Q: What is the target?

A: It is a DUF541 domain-containing protein from Thermoplasmata, possibly just one domain of it. The binder is a nanobody.

Q: Where is the site, given these sequences?

Target: MDKTITVTGSGTAYATPDAAVVNGEIIGTVADYSEAVRSSAEALTSIRKSIGEAGFDMDDLKTTNFSVDTVYKNGSAGTAEFAGYRYMHGISITTDADGESLGRLLQALTSCSQAPEFRVSYIVRDPSEPMREARQAAVKDAKHRARELALAADVKLGGIVSISYASNNCSVSPRARMFSAMAVDAVPKDAEFHDSVTIQWEII

Starting nanobody: QVQLQESGGGLVQAGGSLRLSCAASGSVFSKSLMGWYRQAPGKQREFVAISLSGLTVYAGSVKGRFTISRDNAKNTVYLQMNSLEPEDTAVYYCNVATKRGDYWGQGTQVTVSA

In silico complex, binder last:
């Protein structure tokens, strides 16, 4: 009975990253569980001291996860033998995206003997505005598509029947995160914010 | 131990270009941080550029004009300096940061005349 057009619109907005997140994992294998906890804590303390000496707030170095698992090795005749405890301690620190701040941080971390290998990601600290822009663009796109469909089908677009929007529709991706020996890719690219919405109209 | 040898400095007019090289001897790994710093007379040493595992980072004052590159097979880092300004005049130092410590070259002079 109901005559309707249902359309999903997509929208995109961009923002320049203003922060860099440096992540790493402290990993080791030890014979005793208490040694795993102590060794991980000592490494974290050393890393905090290094960044503090470089002028960063030591409390900005955060733990993202911590786990200790038993490790087994192959024994005689294929039996599993206890090989120790493996700890994994995720750490993260965020700094401004400018080269002076990030360079100072990376040098401090790389020079710290207790520091793991690090990965760097550029982010937008407050994505609320580009997310709002992407959502608004998605609504505009849905309206445009619905008008096109109505015209092509020789019908008229009526009132909106429903708007369906899931809070998890919005996604963020960097436009380019390639690192190259050519060095042209050294400049952080705008982050892309995407959203979608599904709108249903009556047709007349 | 890591020993560093810079080369490629010199005198150039404003708007000109230079390419600095830094050859590292000893145990330098692809995971080491390699970079360039500079010190003008009467000023503190300042960051110019670094390269780490394909990541490149630049000081704001040189971004878009300078390009760092790295040849891991030769243990060599380069700094291509374009559109040079008199404010770029400094001694340029090569740096390698490792878990065993920081290593610095002796420096190469770059002078940019107006």
């Amino acid at each position: 009975m109901d005559k309707t057009i249902t359309v999903t619109g997509s929208g995109t907005a961009y923002a320049t990253p203003d922060a860099a997140v440096v992540n790493g994992e402290i990993i080791g294998t030890v014979a005793d569980y208490s040694e795993a906890v102590r060794s991980s804590a000592e490494a974290l303390t050393s890393i905090r001291k290094s960044i503090g000496e470089a002028g960063f707030d030591m409390d900005d170095l955060k733990t993202t996860n911590f786990s200790v698992d038993t490790v087994y090795k192959n024994g005689s005749a294929g039996t599993a033998e206890f090989a120790g405890y493996r700890y994994m301690h995720g750490i993260s620190i965020t700094t401004d995206a400018d080269g002076e701040s990030l360079g100072r941080l990376l040098q401090a971390l790389t020079s710290c003997s207790q520091a793991p290998e690090f990965r760097v990601s550029y982010i937008v600290r407050d994505p609320s505005e580009p997310m709002r822009e992407a959502r608004q663009a998605a609504v505009k796109d849905a309206k445009h598509r619905a008008r096109e469909l109505a015209l092509a089908a020789d019908v008229k677009l009526g009132g909106i029947v429903s708007i369906s929007y899931a809070s998890n529709n919005c996604s963020v991706s960097p436009r380019a995160r390639m690192f190259s020996a050519m060095a042209v890719d050294a400049v952080p690219k705008d982050a892309e914010f995407h959203d979608s919405v599904t709108i249903q109209w009556e047709i007349i | 131990q890591v020993q560093l040898q810079e080369s490629g400095g010199g005198l150039v007019q404003a708007g000109g270009s230079l390419r600095l090289s830094c050859a590292a001897s000893g145990s330098v790994f692809s995971k080491s941080l390699m970079g360039w710093y500079r010190q003008a007379p009467g000023k503190q040493r300042e960051f110019v550029a670094i390269s780490l595992s394909g990541l490149t980072v630049y000081a704001g004052s040189v971004k878009g004009r300078f390009t760092i590159s790295r040849d891991n097979a030769k243990n060599t880092v380069y700094l291509q300096m374009n559109s040079l300004e008199p404010e770029d005049t400094a001694v340029y130092y090569c740096n390698v940061a490792t878990k065993r410590g920081d290593y610095w070259g002796q420096g190469t002079q770059v002078t940019v005349s107006a």

A: It centres on the target's helical stretch from Gly99 to Ser111, with a nearby loop and the strand carrying Glu117, Phe118 and Val120. Numbering is sequential along each chain, not by an antibody scheme. Every structure and outcome here is a computed prediction, not a laboratory measurement.

Q: Each round changes the template, the best nanobody so far. What comes of Leu33→Ile, Thr56→Arg and Asp102→Leu?

A: Leu33 in CDR1 rests against target Leu106 and Thr110, Thr56 in CDR2 has no stable partner, and Asp102 in CDR3 hydrogen-bonds to target Ser111. The variant scores far below the template. It has no reliable placement, so no single change can be blamed.

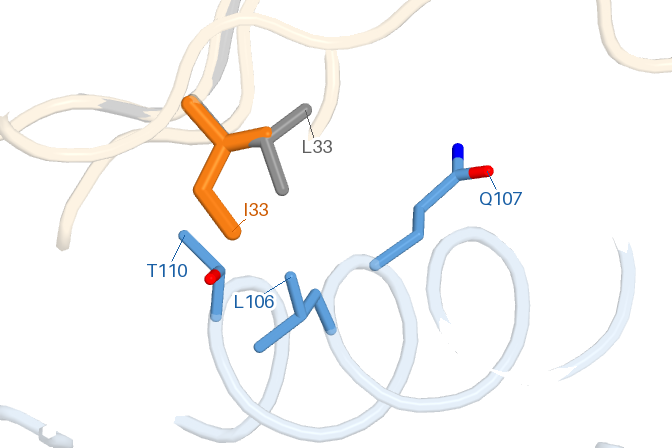
Leu33→Ile, overlaid on the earlier pose near Leu106, Gln107 and Thr110, with the old side chain gray, the new orange and target residues blue. In every panel, a dashed line is a polar contact in that particular model; the text counts only contacts that most of the models share.

Q: And Ile50→Gln with Lys99→Met?

A: Ile50 in CDR2 touches target Leu106, while Lys99 in CDR3 meets target Ser113 and hydrogen-bonds to Ala115's backbone. The pair is predicted to diminish binding sharply. Docking becomes uncertain, perhaps because glutamine puts a polar group against leucine and methionine cannot donate that bond.

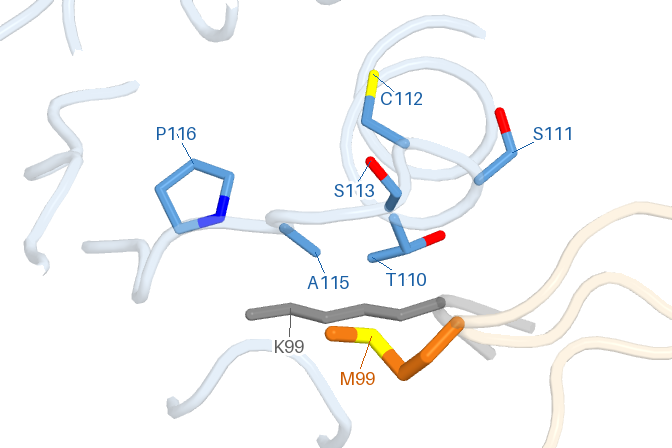
Lys99→Met near target Ser113, Ala115 and Pro116.

Q: What about Leu52→Val and Ser53→Arg in CDR2?

A: Leu52 grazes target Leu106 and Thr110, and Ser53 holds nothing consistently. This design scores above the template and replaces it. Both new residues touch target Phe118, and Arg53 adds a salt bridge to Glu117 and a hydrogen bond to Pro116's backbone. That grip on the strand probably outweighs losing Ala97's contact with target Thr110 and Lys99's hydrogen bond.

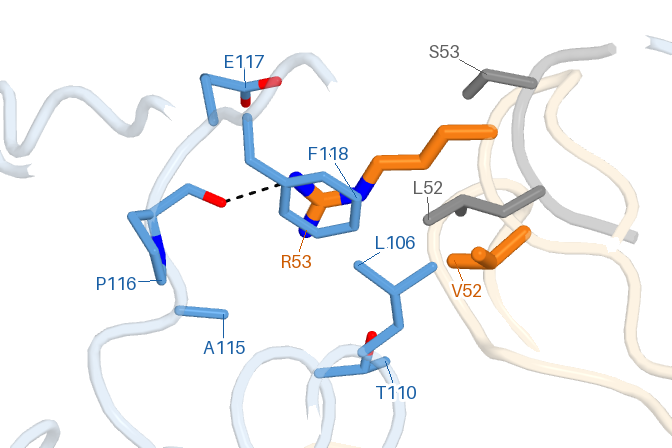
Ser53→Arg and Leu52→Val beside target Pro116, Glu117 and Phe118.

Q: How do Ile50→Leu, Thr56→Tyr and Ala59→Pro fare?

A: Ile50 now touches target Gly103 and Leu106, Thr56 hydrogen-bonds to target Val184's backbone, and Ala59 skims target Glu100. The result scores far below the template, with no dependable pose. Altered side-chain shapes or proline's rigidity could disturb CDR2.

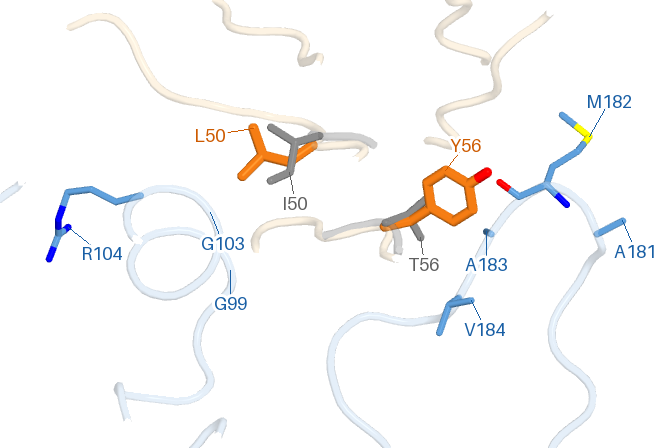
Thr56→Tyr and Ile50→Leu, overlaid on the earlier pose near target Gly103 and Val184.

Q: What happens with Leu33→Tyr, Thr98→Asn and Lys99→Arg?

A: Leu33 lies against target Leu106, Gln107 and Thr110. In CDR3, Thr98 brushes target Thr110 and Ser111, and Lys99 meets Ser113. A steep drop leaves this variant below the template, without a settled position. Tyrosine may crowd the helix, though its effect is not isolated.

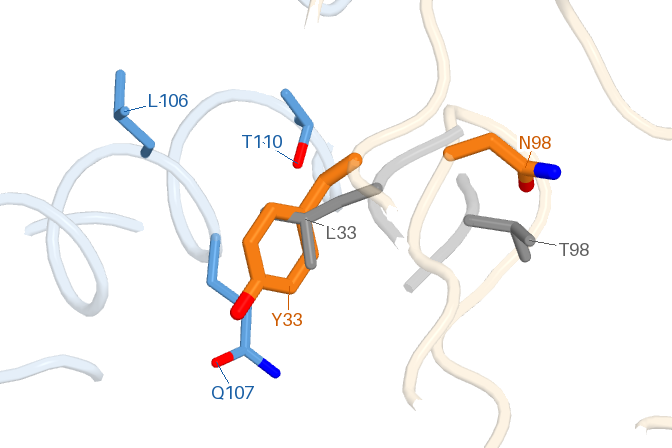
Leu33→Tyr and Thr98→Asn with target Leu106, Gln107 and Thr110.

Q: And Leu33→Ser, Ile50→Trp and Asp102→Thr?

A: Leu33 and Ile50 share target Leu106, while Asp102 only grazes target Gln107 and Ser111. These changes are predicted to diminish binding greatly. No convincing complex emerges, plausibly because shrinking one hydrophobic side chain and enlarging the other spoils the fit.

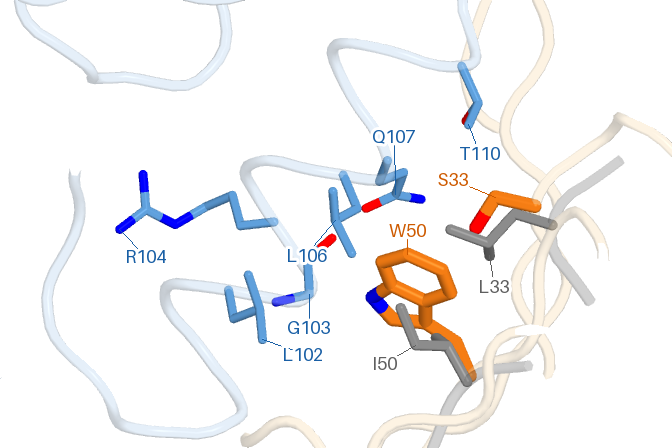
Ile50→Trp and Leu33→Ser facing target Gly103, Leu106 and Thr110.

Q: What do Thr56→Trp and Lys99→Glu do?

A: Thr56 bonds to target Val184's backbone, and Lys99 leans on target Ser113. The pair scores far below the template, and its placement is unresolved. Either the bulky ring or the reversed charge might be responsible.

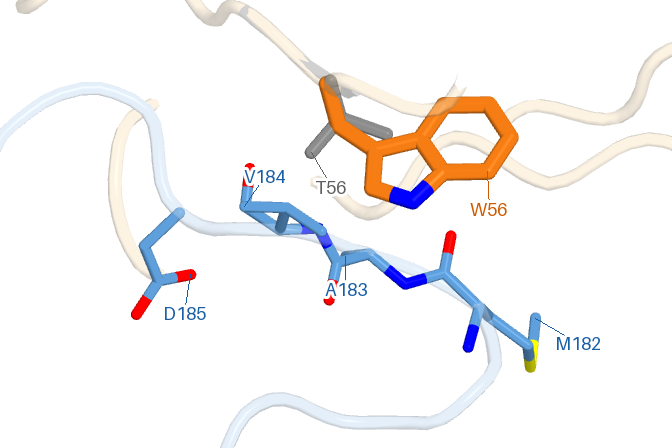
Thr56→Trp, overlaid on the earlier pose beside target Ala183, Val184 and Asp185.

Q: What about Leu33→Phe, Ile50→Leu and Val52→Ile?

A: Leu33 and Ile50 cover the target helix around Leu106, and Val52 touches target Phe118. Predicted binding is greatly diminished, with no trustworthy pose. All three stay hydrophobic, which suggests that shape matters too.

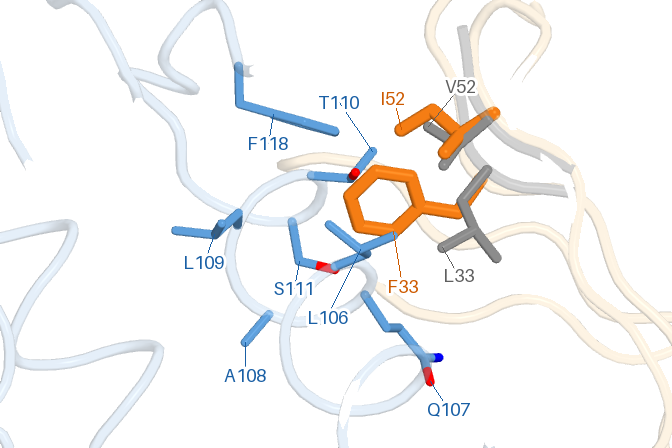
Leu33→Phe and Val52→Ile, overlaid on the earlier pose near target Leu106, Thr110 and Phe118.

Q: How do Arg53→Lys, Thr56→Glu and Thr98→Asn turn out?

A: Arg53 engages target Pro116, Glu117 and Phe118, Thr56 bonds to target Val184, and Thr98 skims target Thr110 and Ser111. The trio is predicted to boost binding and becomes the template. Lys53 loses the Pro116 bond but keeps the salt bridge and Phe118 contact, while Asn98 stays peripheral. Glu56 touches target Phe179 and Ser180 and hydrogen-bonds to the latter's backbone, a possible source of the gain.

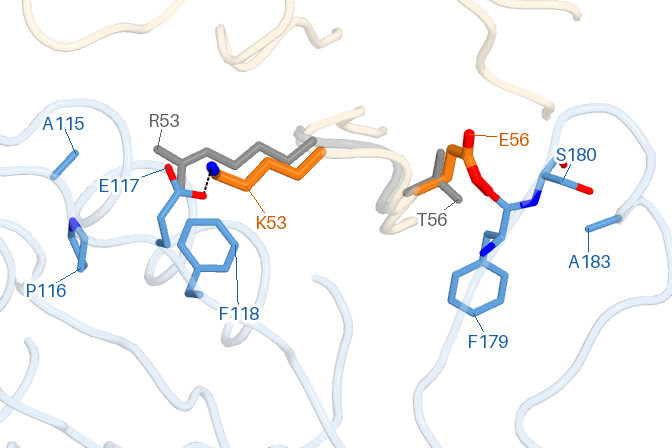
Arg53→Lys and Thr56→Glu with target Glu117, Phe118, Phe179 and Ser180.

Q: And Leu55→Ser with Tyr58→Ser in CDR2?

A: Leu55 contacts target Val120 and Arg177, and Tyr58 just reaches target Gly99. This version scores far below the template and cannot be placed reliably. The serines probably remove useful nonpolar surface.

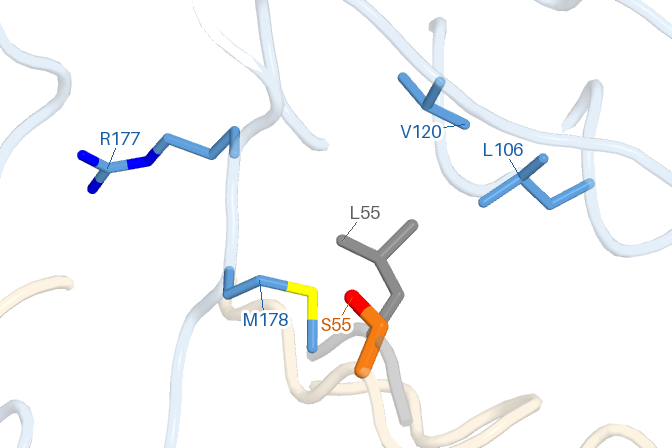
Leu55→Ser, overlaid on the earlier pose near target Val120 and Arg177.

Q: What follows from Phe29→Ser, Lys53→Arg and Asp102→Ser?

A: Phe29 in CDR1 has no regular partner, Lys53 engages target Glu117 and Phe118, and Asp102 now hydrogen-bonds to target Gln107. Scoring above the template, this design takes its place. Ser29 remains free, Ser102 keeps the hydrogen bond, and Arg53 retains lysine's contacts while also lying against Glu117. Arginine's broad, flat tip may help, but such similar contacts leave the gain largely unexplained.

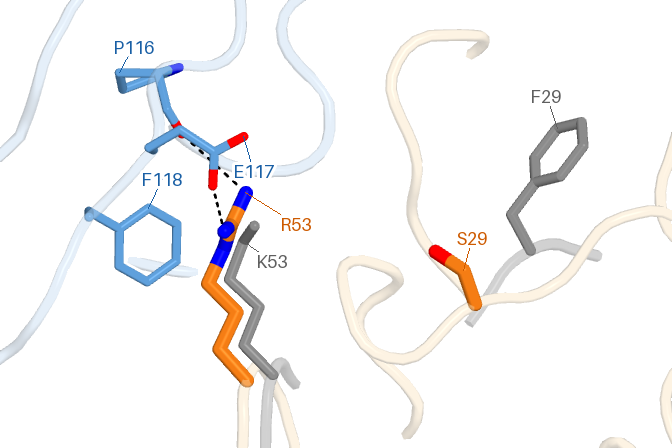
Lys53→Arg and Phe29→Ser, with target Pro116, Glu117 and Phe118.

Q: What about Leu33→Ala, Arg53→Ile and Asn98→Gly?

A: Leu33 spans target Leu106, Gln107 and Thr110, Arg53 holds target Glu117 and Phe118, and Asn98 brushes the helix end. The variant scores below the template. Ala33 keeps only Thr110, Ile53 has no lasting contact, and Gly98 stays marginal. The nanobody's Tyr37, Ile50 and Ala97 pick up helix contacts, apparently too little to offset the lost packing and salt bridge.

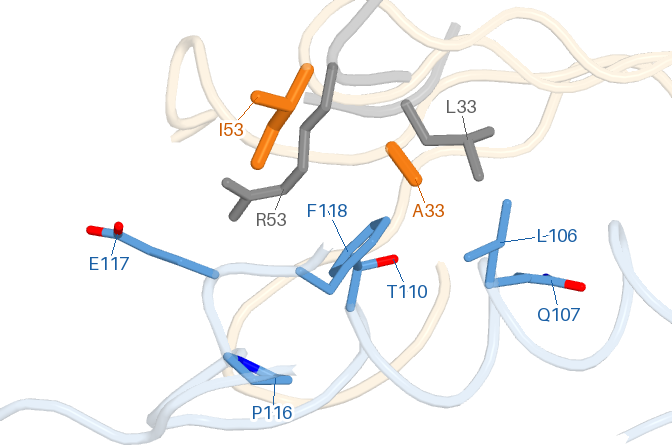
Arg53→Ile and Leu33→Ala near target Leu106, Thr110, Glu117 and Phe118.

Q: And Val52→Ala, Leu55→Phe and Asn98→Ser?

A: Val52 now touches target Leu106, Leu55 meets target Val120, and Asn98 skims Thr110 and Ser111. Together they are predicted to diminish binding markedly. Phe55 keeps Val120 and Ser98 stays marginal, but Ala52 only grazes Phe118. Leu33 also loses target Gln107 and Arg53 loses Phe118, suggesting a looser fit across helix and strand.

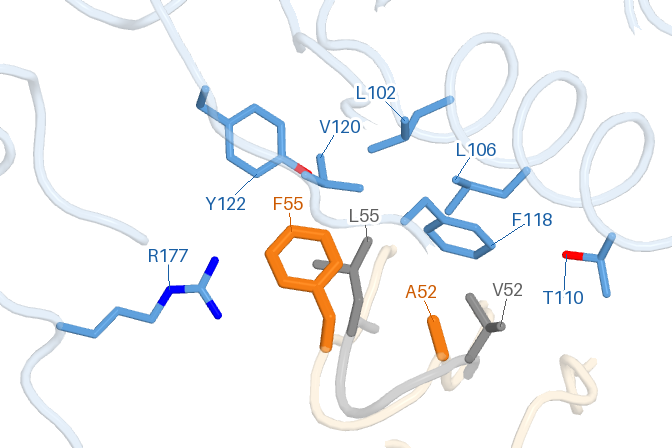
Leu55→Phe and Val52→Ala among target Leu106, Phe118 and Val120.

Q: How about Leu33→Val, Val57→Ile and Asn95→Arg?

A: Leu33 sits on the target helix, Val57 in CDR2 touches target Gly99 and Leu102, and Asn95 in CDR3 hydrogen-bonds to target Gln107. The design scores far below the template, with no clear docking position. Arginine may be too long for asparagine's role, though either other change could contribute.

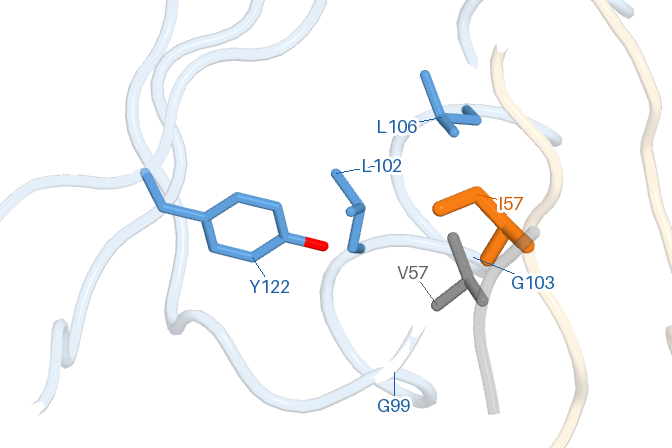
Val57→Ile beside target Gly99, Leu102 and Gly103.

Q: What do Lys31→His, Leu55→Val and Lys99→Leu bring?

A: Lys31 in CDR1 forms a salt bridge with target Glu117, Leu55 touches Val120, and Lys99 touches Ser113. They are predicted to diminish binding substantially. Val55 and Leu99 keep those partners, and Val55 adds target Leu106, but His31 merely brushes Thr110. The missing salt bridge is a likely cost, as are Phe47's lost contact with target Gly103 and Ser102's lost bond to Gln107.

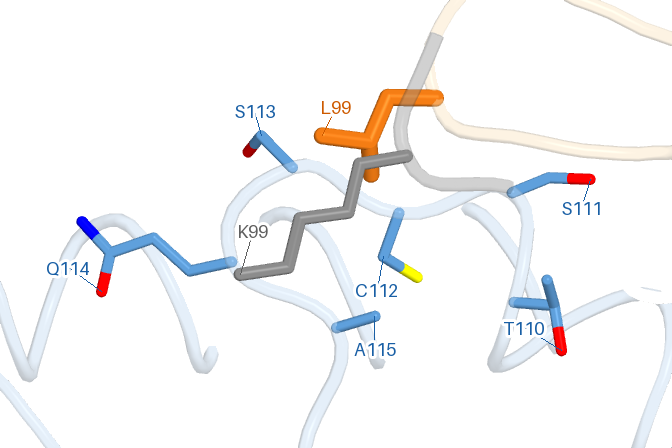
Lys99→Leu near target Cys112, Ser113 and Gln114.

Q: And Leu55→Ser with Asn98→His?

A: Leu55 rests on target Val120, and Asn98 lightly meets target Thr110 and Ser111. The pair scores far below the template and lacks a credible pose. Ser55 accompanies the same outcome in round ten, which points toward lost hydrophobic contact without proving it.

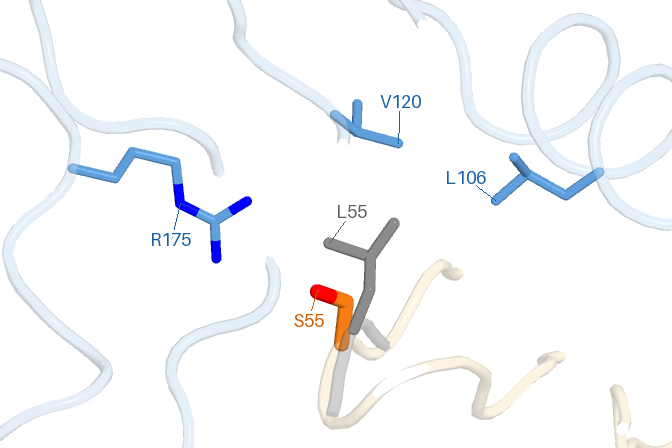
Leu55→Ser, overlaid on the earlier pose near target Leu106, Val120 and Arg175.

Q: Which design is best overall?

A: The template from round eleven, which scores far above the start and has a confidently predicted interface. It carries Phe29→Ser, Leu52→Val, Ser53→Arg, Thr56→Glu, Thr98→Asn and Asp102→Ser.

Its sequence is: QVQLQESGGGLVQAGGSLRLSCAASGSVSSKSLMGWYRQAPGKQREFVAISVRGLEVYAGSVKGRFTISRDNAKNTVYLQMNSLEPEDTAVYYCNVANKRGSYWGQGTQVTVSA

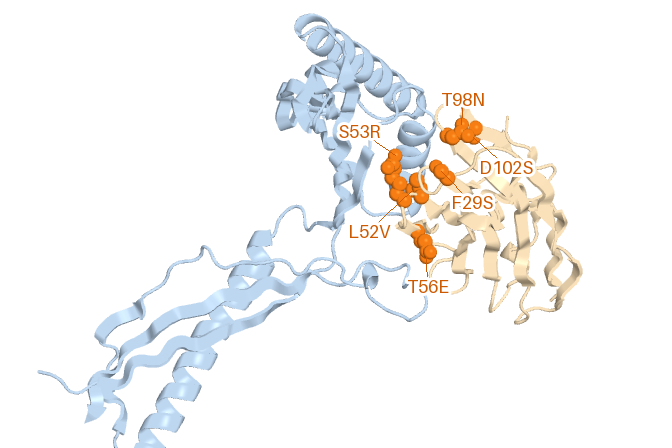
The final complex, with the target pale blue, the nanobody pale orange and side chains that differ from the start as orange spheres.

Q: What does this target want from a binder?

A: The predictions favor medium-sized hydrophobic side chains along the target helix: the nanobody's Leu33, Ile50 and Val52 around Leu106, and Val57 by Leu102. Framework Phe47 covers the helix near Gly103, and Leu55 meets Val120 on the strand. Target Gln107 takes hydrogen bonds from Tyr37, Asn95 and Ser102, while Glu117 suits the positive charges of Lys31 and Arg53. Glu56 fits at the edge, although its partner shifts, ending at target Val184.

They disfavor removing either salt bridge or putting arginine or large aromatics at nanobody position 56. Every variant replacing Leu33, Ile50, Leu55 or Lys99 also scores below its template, even with conservative substitutions. Because changes always come in groups, these preferences remain inferences.